An exposed phenylalanine is the landmark of this site on the bacterial PhoH-like protein. It sits in a helical patch rich in aromatic side chains, with charged residues and loops around it. The binder is a helical miniprotein of 83 residues. Nothing here is measured at the bench: the structures and all effects on binding are computed.

Target sequence: MPAAVLVESEMTNPVLKTRRNDLRGRTPRQVDYLKAILEHDITFGIGPAGTGKTYLAVACAVDAMERDAVQRIILTRPAVEAGERLGFLPGDLAQKVDPYLRPLYDALYDLLGFERVQKLFEKQAIEIAPLAYMRGRTLNHAFVILDEAQNTTPEQMKMFLTRIGFGSKAVITGDVTQIDLQRNQKSGLIDALNVLKNVRGISFCQFTSADVVRHPLVARIVDAYESSDKRKNNDERMKEAEIAITEAVKAEEAAKAGETKAKTAAKSAEAKETAKAKETAPAKKKEAVKAEKK

Starting binder sequence: SDEEDRRKIREVIRLIQILNFLLYRREMGAFDGDDDAMDDFRRKFERNRREARELLRQLKERNPDDDLLLKEIRSFRRSFEGN

Co-folded model of the target and the binder:
């Protein structure tokens, strides 16, 4: 019943403007994710493989470009352990991360077709680059996707988030079960979930294996490995991540519920409004964040 | 100048992305059974590869002791030049 309530009459199930007709979310969490990306400046999409977190982020980027809402799509990820040796050139990244590039190319092909993607690369309207390449840049009028965000450090995540400029939108995707950092290294994704959970204009979406569409066996396989990892790899970062994600989602849900009640009872106390105003301005968060930081 | 080197690096990145996507298209069979499309692919690939190679050569001349750049040049050769 929750899926039907979220998808049907009270909530629009967004349809994205891509080569694929009628592209939309297939689960309630996917629908919420699409809505969050469309309505917020920064969205976190966290969950296991096969949930569509990256594919749907790319689809939203394509949609934004087709609507002339952005001029460029930028796809980036951290280099893990070997980032310094992989340097500043995508060639090394492409060679070592062919599995990473393949799903991105599959998505781009599906959403735009070969010829359009080729022309966009030629004009550099699509860029796939290592995270380190973002340092010192201001990314204006861009749809920016940070993938594999579990493998950032707090410094890398902060660096990335401060690159987002005018007319831009960011989606951060990650899977906290796939952290590939040195054991004593903090995950930038987990750190961001703790630091940003009460910041207006930022949305947090959590996926589970239940959101893996059309592959029930894959969902059961992922569940089995996640259960085994909890027993075998019960590390502090995974426990911290579970708490941080839960709290971030819960804080956002409470702010949304408070906003709805505040609008219904809009005549009510200014004292409460002062507290609620800090929580209830998702459509204007991008402008407020930009103005305050400058 | 450092600004000129940054421009060349951006151009190399662009060219490498073009090369990678051309290889992806070939792997997906986009040119199979179409001799004209295959010839066009070969011409585009060679042109972009040659341009990237030349820019990397220029960067190496200006930065001969940059170990990271040398590593990237070796990676480029492995990916696009058959060694």
């Amino acid at each position: 019943m929750p899926a039907a309530v979220l998808v049907e009459s009270e909530m629009t199930n967004p349809v994205l403007k891509t080569r694929r007709n009628d592209l939309r979310g297939r689960t309630p969490r996917q629908v919420d994710y699409l809505k969050a990306i469309l309505e917020h400046d920064i969205t976190f999409g966290i969950g296991p493989a096969g949930t569509g977190k990256t594919y749907l982020a790319v689809a939203c980027a394509v949609d934004a470009m087709e609507r002339d809402a952005v001029q460029r799509i930028i796809l980036t990820r951290p280099a893990v352990e070997a980032g310094e040796r992989l340097g500043f050139l995508p060639g090394d990244l492409a060679q070592k991360v062919d599995p990473y590039l393949r799903p991105l190319y599959d998505a781009l092909y599906d959403l735009l077709g070969f010829e359009r993607v080729q022309k966009l690369f030629e004009k550099q309207a699509i860029e796939i680059a290592p995270l380190a390449y973002m340092r010192g840049r201001t990314l204006n009028h861009a749809f920016v996707i940070l993938d594999e965000a579990q493998n950032t450090t707090p410094e890398q995540m902060k660096m990335f988030l401060t690159r987002i400029g005018f007319g831009s939108k960011a989606v951060i995707t990650g899977d906290v079960t796939q952290i590939d950092l040195q054991r004593n290294q903090k995950s930038g994704l987990i750190d961001a979930l703790n630091v940003l959970k009460n910041v207006r204009g930022i949305s947090f979406c959590q996926f589970t294996s239940a959101d893996v569409v059309r592959h029930p066996l894959v969902a059961r396989i992922v569940d089995a490995y996640e259960s085994s990892d909890k027993r075998k790899n019960n590390d502090e970062r995974m426990k911290e991540a579970e708490i941080a994600i839960t709290e971030a989602v819960k804080a956002e849900e409470a702010a949304k519920a408070g906003e709805t009640k505040a609008k219904t009872a809009a005549k009510s106390a200014e004292a409460k409004e002062t507290a609620k105003a800090k929580e209830t301005a998702p459509a204007k968060k991008k402008e407020a964040v930009k103005a305050e930081k400058k | 100048s450092d600004e000129e080197d940054r421009r060349k690096i951006r151009e190399v990145i662009r060219l490498i992305q073009i090369l990678n996507f051309l290889l992806y298209r070939r792997e997906m069979g986009a040119f199979d059974g179409d001799d004209d499309a295959m010839d066009d692919f070969r011409r585009k690939f060679e042109r972009n590869r040659r341009e990237a190679r030349e820019l990397l050569r220029q960067l190496k001349e200006r930065n001969p002791d940059d170990d990271l750049l040398l590593k990237e040049i070796r990676s480029f050769r492995r990916s696009f030049e058959g060694n």

The binder's first helix supplies most of the interface, with its Phe21, Tyr24, Arg25 and Met28 gathered around that phenylalanine, target Phe114. Its third helix reaches a target loop around Phe88. Every substitution is in the binder, and each mutant is built on and compared with the template, meaning the best design so far.

The first mutant has leucine in place of Arg25, which lies against target Phe114, forms a salt bridge with Glu115 and hydrogen-bonds to Gln118. The predicted loss is large, and the binder can no longer be placed reliably. Leucine offers nothing to either polar partner, which suggests that hydrophobic contact alone is not enough here.

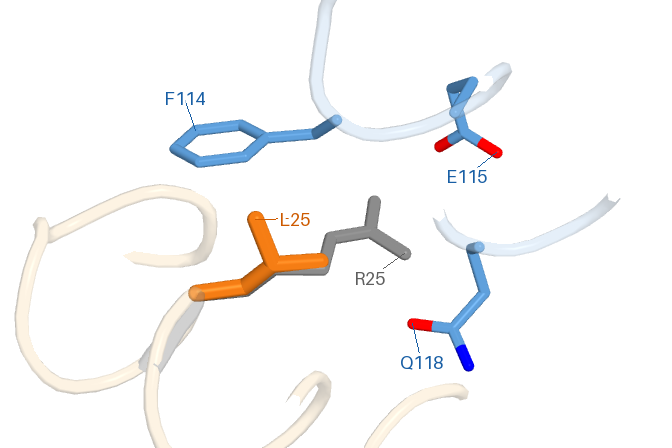
Leucine in place of Arg25, overlaid on the template's pose, with the old side chain gray, the new one orange, and target Phe114, Glu115 and Gln118 blue. Here and below, any dashes link polar atoms that lie close in one sampled model; some don't hold up in repeat predictions, and the text doesn't count them.

Glutamate in place of Ile16 changes a first-helix residue that only grazes target Pro90. The calculation disfavors it. The glutamate finds no steady partner, the binder shifts, and its Glu72 leaves target Leu89. A charge may be poorly accommodated beside this largely nonpolar stretch of loop.

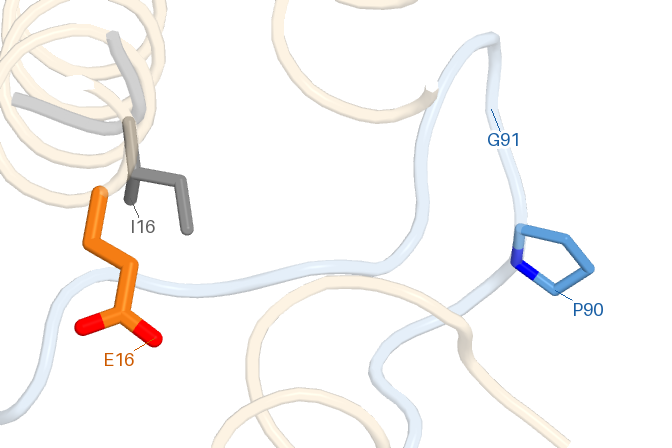
Glutamate in place of Ile16, near target Pro90 and Gly91.

Next comes tyrosine in place of Ile13, a first-helix residue resting on target Tyr133. This mutant scores above the starting design and becomes the template. The ring keeps that contact and adds target Pro130, while binder Ile9 also reaches Tyr133. A broad aromatic face probably covers the proline and tyrosine better than isoleucine can.

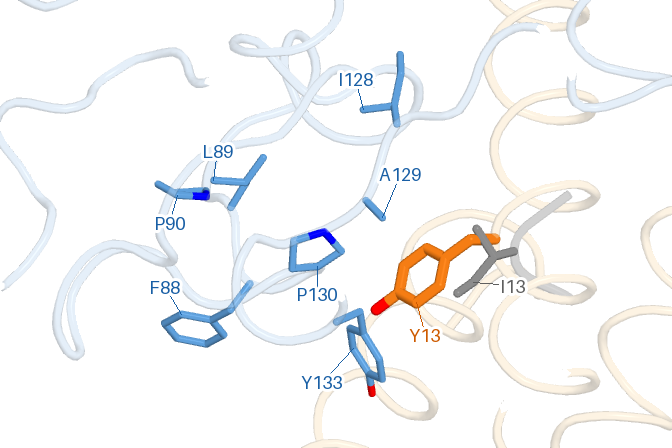
Tyrosine in place of Ile13, among target residues including Phe88, Pro130 and Tyr133.

One mutant combines methionine in place of Leu22, valine in place of Leu68 and arginine in place of Glu72. Leu22 contacts target Gln118; on the third helix, Leu68 meets target Tyr133 and Glu72 brushes Pro130 and Tyr133. The set is predicted to be harmless, with no gain, so the template stands. Met22 makes only faint contacts and the other two make no steady ones, but the binder shifts to lay Ile16 on target Gly87, Phe88 and Leu89. That packing may offset the losses.

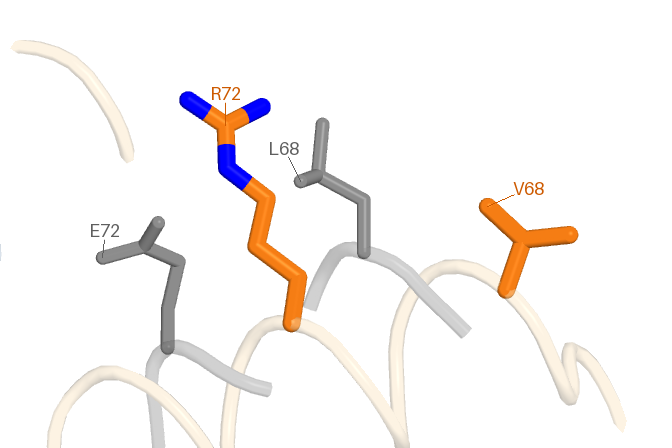
Arginine in place of Glu72 and valine in place of Leu68, with the old binder overlaid on the new pose and no target residue close enough to draw.

Another has arginine in place of Asn20, serine in place of Met28 and arginine in place of Lys71. Asn20 touches target Leu101 and Tyr105, Met28 covers target Tyr109 and Phe114, and Lys71 has no regular partner. It scores about level with the template and is not kept. Arg20 holds the same contacts, plausibly through its aliphatic stem, Ser28 retains only Phe114, and Arg71 stays free. In the shifted pose, binder Tyr13 trades target Tyr133 for hydrogen bonds to the target backbone.

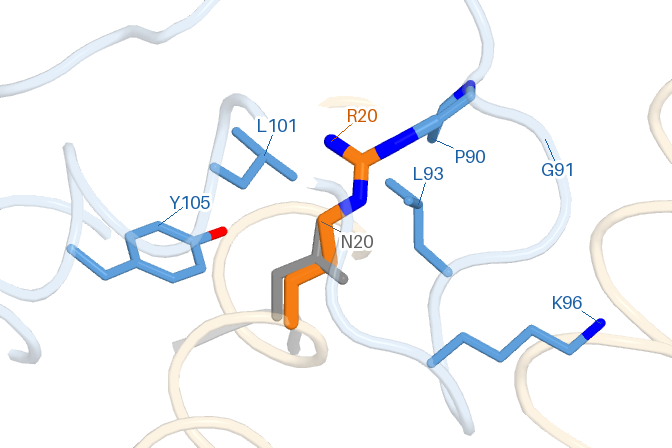
Arginine in place of Asn20, with target Lys96, Leu101 and Tyr105 among its neighbors.

Lysine in place of Arg14 comes with isoleucine in place of Asn20 and valine in place of Ala30. Arg14 hydrogen-bonds to the backbone of target Glu122 and leans on Gln124, Asn20 meets target Leu101 and Tyr105, and Ala30, in a loop, touches target Phe114. The combination is strongly disfavored by the calculation. The pose moves, Lys14 loses the backbone bond, Ile20 loses Leu101, and Val30 stays on Phe114. The loss of arginine's hydrogen-bonding head is a plausible cause, but it cannot be separated from the other changes.

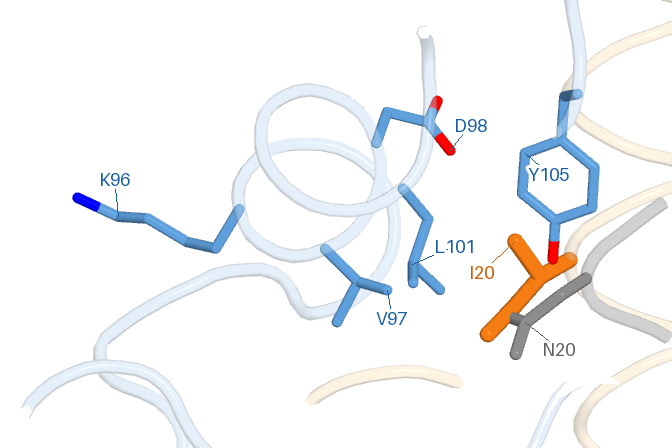
Isoleucine in place of Asn20, near target Val97, Leu101 and Tyr105.

Along the first helix, the next mutant puts valine in place of Gln17, tyrosine in place of Asn20 and valine in place of Tyr24. Gln17 hydrogen-bonds to target Tyr105 and touches Phe121 and Ile128, beside Asn20 on target Leu101 and Tyr105. Tyr24 nestles among target Tyr105, Tyr109 and Phe114 and hydrogen-bonds to Asp106. The result scores far below the template. Tyr20 gains a hydrogen bond to target Asp98, but Val17 offers only packing, Val24 reaches only target Arg102, and binder Phe21 slips off Phe114 and Gln118. The new bond seems a poor exchange for the disrupted aromatic cluster.

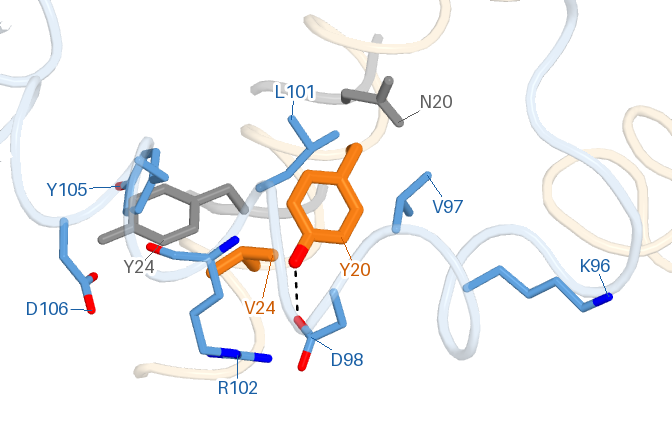
Tyrosine in place of Asn20 and valine in place of Tyr24, near target Asp98, Arg102, Tyr105 and Asp106.

Aspartate in place of Asn20, leucine in place of Phe21 and glutamate in place of Tyr24 alter three neighbors of target Tyr105. Phe21 also spans target Phe114, Val117, Gln118 and Phe121. Together they are predicted to be very harmful, and no trustworthy binding arrangement emerges. Removing two rings and bringing two acids near target Asp106 probably costs packing and adds repulsion, though the share of each is unknown.

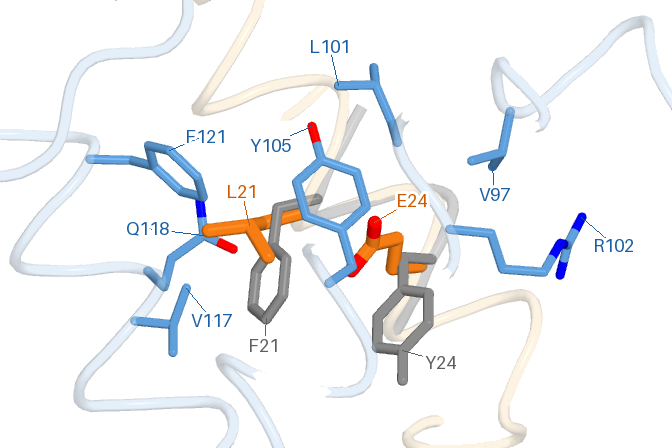
Glutamate in place of Tyr24 and leucine in place of Phe21, overlaid on the template's pose beside target Arg102, Tyr105, Val117 and Phe121.

Phenylalanine in place of Tyr24 removes just the hydroxyl that bonds to target Asp106. This brings a predicted loss. The ring still sits among target Tyr105, Asp106, Tyr109 and Phe114 and also touches Arg102, so the missing hydrogen bond is the likely cost.

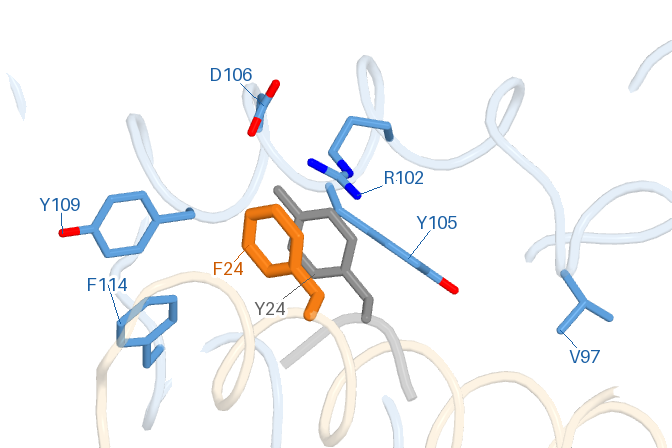
Phenylalanine in place of Tyr24, among target Tyr105, Asp106, Tyr109 and Phe114.

Isoleucine in place of Tyr24 offers the same target pocket a branched aliphatic side chain. The calculation disfavors it heavily and cannot settle on a pose. Set beside the phenylalanine result, this suggests that the flat ring matters in addition to the hydroxyl.

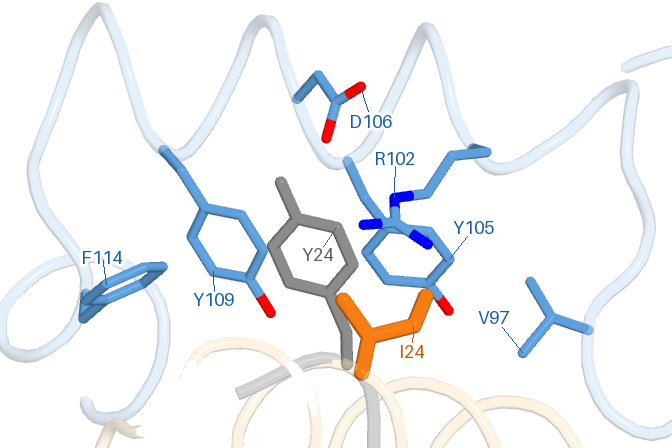
Isoleucine in place of Tyr24, shown with target Arg102, Tyr105, Asp106 and Tyr109.

Glutamate in place of Tyr24 returns, now with alanine in place of Arg25 and methionine in place of Leu69. In this template, Tyr24 fills its aromatic pocket, Arg25 contacts target Phe114 and Gln118, and Leu69 skims target Tyr133. The mutant falls far below the template in the calculation, with no dependable pose to inspect. The earlier single substitutions make positions 24 and 25 the likelier causes.

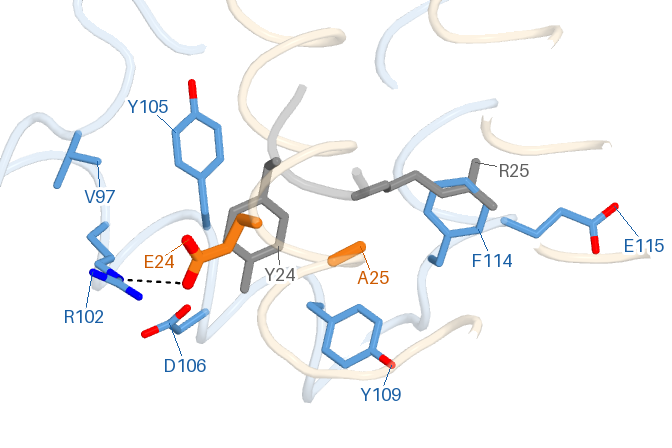
Glutamate in place of Tyr24 and alanine in place of Arg25, with target Tyr105, Asp106, Phe114 and Glu115.

The next mutant carries glutamine in place of each of Leu22, Arg78 and Ser79. Leu22 rests on target Gln118, while the two third-helix residues lightly touch target Gln95. The set is predicted to be harmful. Gln79 hydrogen-bonds to the backbone of target Gln95 and Lys96, but Gln22 and Gln78 make only glancing contacts. Methionine also loosens the contact at position 22 without a net loss, so the contacts do not readily explain this result.

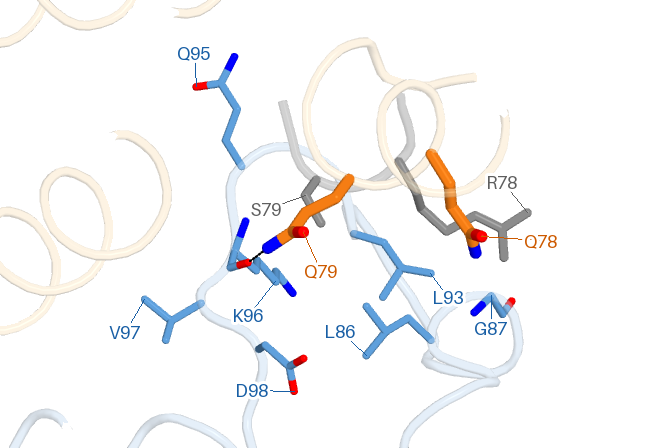
Glutamine in place of both Ser79 and Arg78, near target Leu93, Gln95 and Lys96.

Methionine in place of Glu27 replaces a salt-bridge partner of target Arg102 near the end of the first helix. The calculation is indifferent, and glutamate stays. Methionine settles against target Val97, so nonpolar contact may compensate for the ion pair.

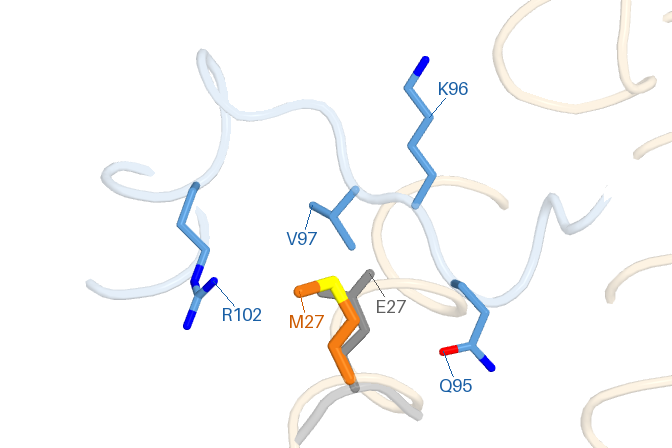
Methionine in place of Glu27, near target Lys96, Val97 and Arg102.

Leucine in place of Ile9 is joined by asparagine in place of Gln17 and leucine in place of Glu72. Ile9 contacts target Tyr133, Gln17 bonds to target Tyr105 while touching Phe121 and Ile128, and Glu72 grazes target Pro130 and Tyr133. The calculation favors this mutant, and all three substitutions enter the template. Leu9 keeps Tyr133, Leu72 has no lasting contact, and Asn17 keeps the packing but bonds to the backbone of Ile128, as Gln17 does in the starting design. A shift brings binder Arg10 onto target Gln124 and Tyr133. The shorter amide may seat the helix better, but no single substitution can be credited.

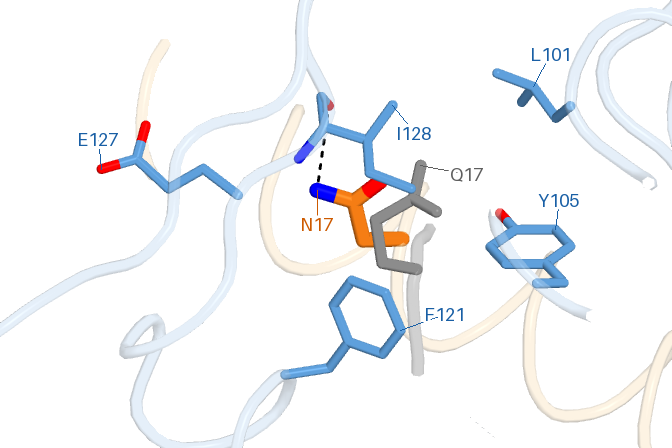
Asparagine in place of Gln17, among target Tyr105, Phe121 and Ile128.

Leucine in place of Arg6 changes a residue early in the first helix that just reaches target Tyr133. Neither gain nor loss is predicted, and the template keeps arginine. Leucine makes the same marginal contact, so this position probably lies too far out to matter much.

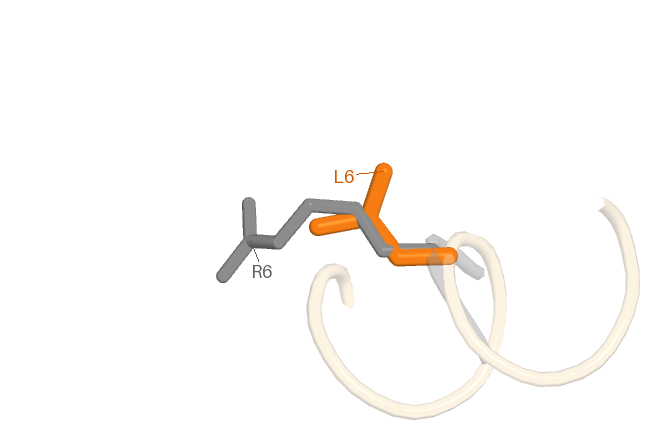
Leucine in place of Arg6, with no target residue near enough to be shown.

Glutamate in place of Arg25 is combined with lysine in place of Arg49 and isoleucine in place of Phe80. Arg25 here lies on target Phe114 and pairs with Glu115, Arg49 on the second helix brushes target Pro90, and Phe80 on the third meets target Leu86. The mutant scores about the same as the template and is not adopted. Glu25 keeps Phe114 and hydrogen-bonds to target Gln118, Lys49 and Ile80 end up by target Gln95, and the shifted binder pairs its Lys44 with target Glu122. Given the leucine result, position 25 may need a long polar side chain more than a positive charge, although the new contacts could mask a cost.

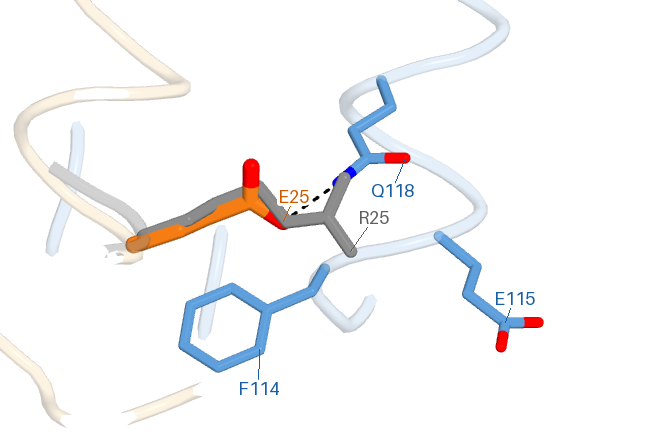
Glutamate in place of Arg25, beside target Phe114, Glu115 and Gln118.

The best design overall carries leucine in place of Ile9, tyrosine in place of Ile13, asparagine in place of Gln17 and leucine in place of Glu72. It scores far above the starting design, and its interface is predicted with confidence.

Final binder sequence: SDEEDRRKLREVYRLINILNFLLYRREMGAFDGDDDAMDDFRRKFERNRREARELLRQLKERNPDDDLLLKLIRSFRRSFEGN

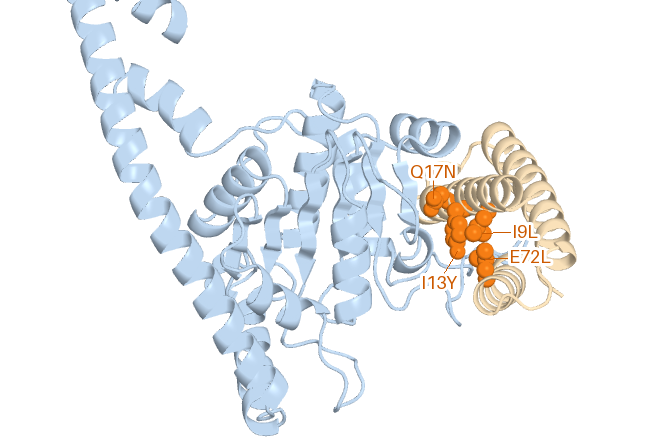
The whole final complex, with the target pale blue, the binder pale orange and the side chains that differ from the start as orange spheres.

For this target, the predictions favor a helix that presents aromatic rings to the patch around target Tyr105 and Phe114. The clearest preference is tyrosine at binder position 24, with its ring in the pocket and its hydroxyl on target Asp106. Binder Phe21 packs broadly beside it, though it is never varied alone. Position 25 appears to want a long side chain that can cover target Phe114 and still make a polar contact. At position 13, tyrosine is favored over isoleucine against target Pro130 and Tyr133. Binder Arg14 and Asn17 hydrogen-bond to the target backbone and look worth keeping, on the evidence of combined substitutions only.

Binder positions 6 and 27 tolerate the nonpolar replacements tried. The predictions argue against aliphatic or acidic residues at position 24, leucine at 25 and glutamate at 16, and against giving up the central aromatic packing for new hydrogen bonds at the edge of the site.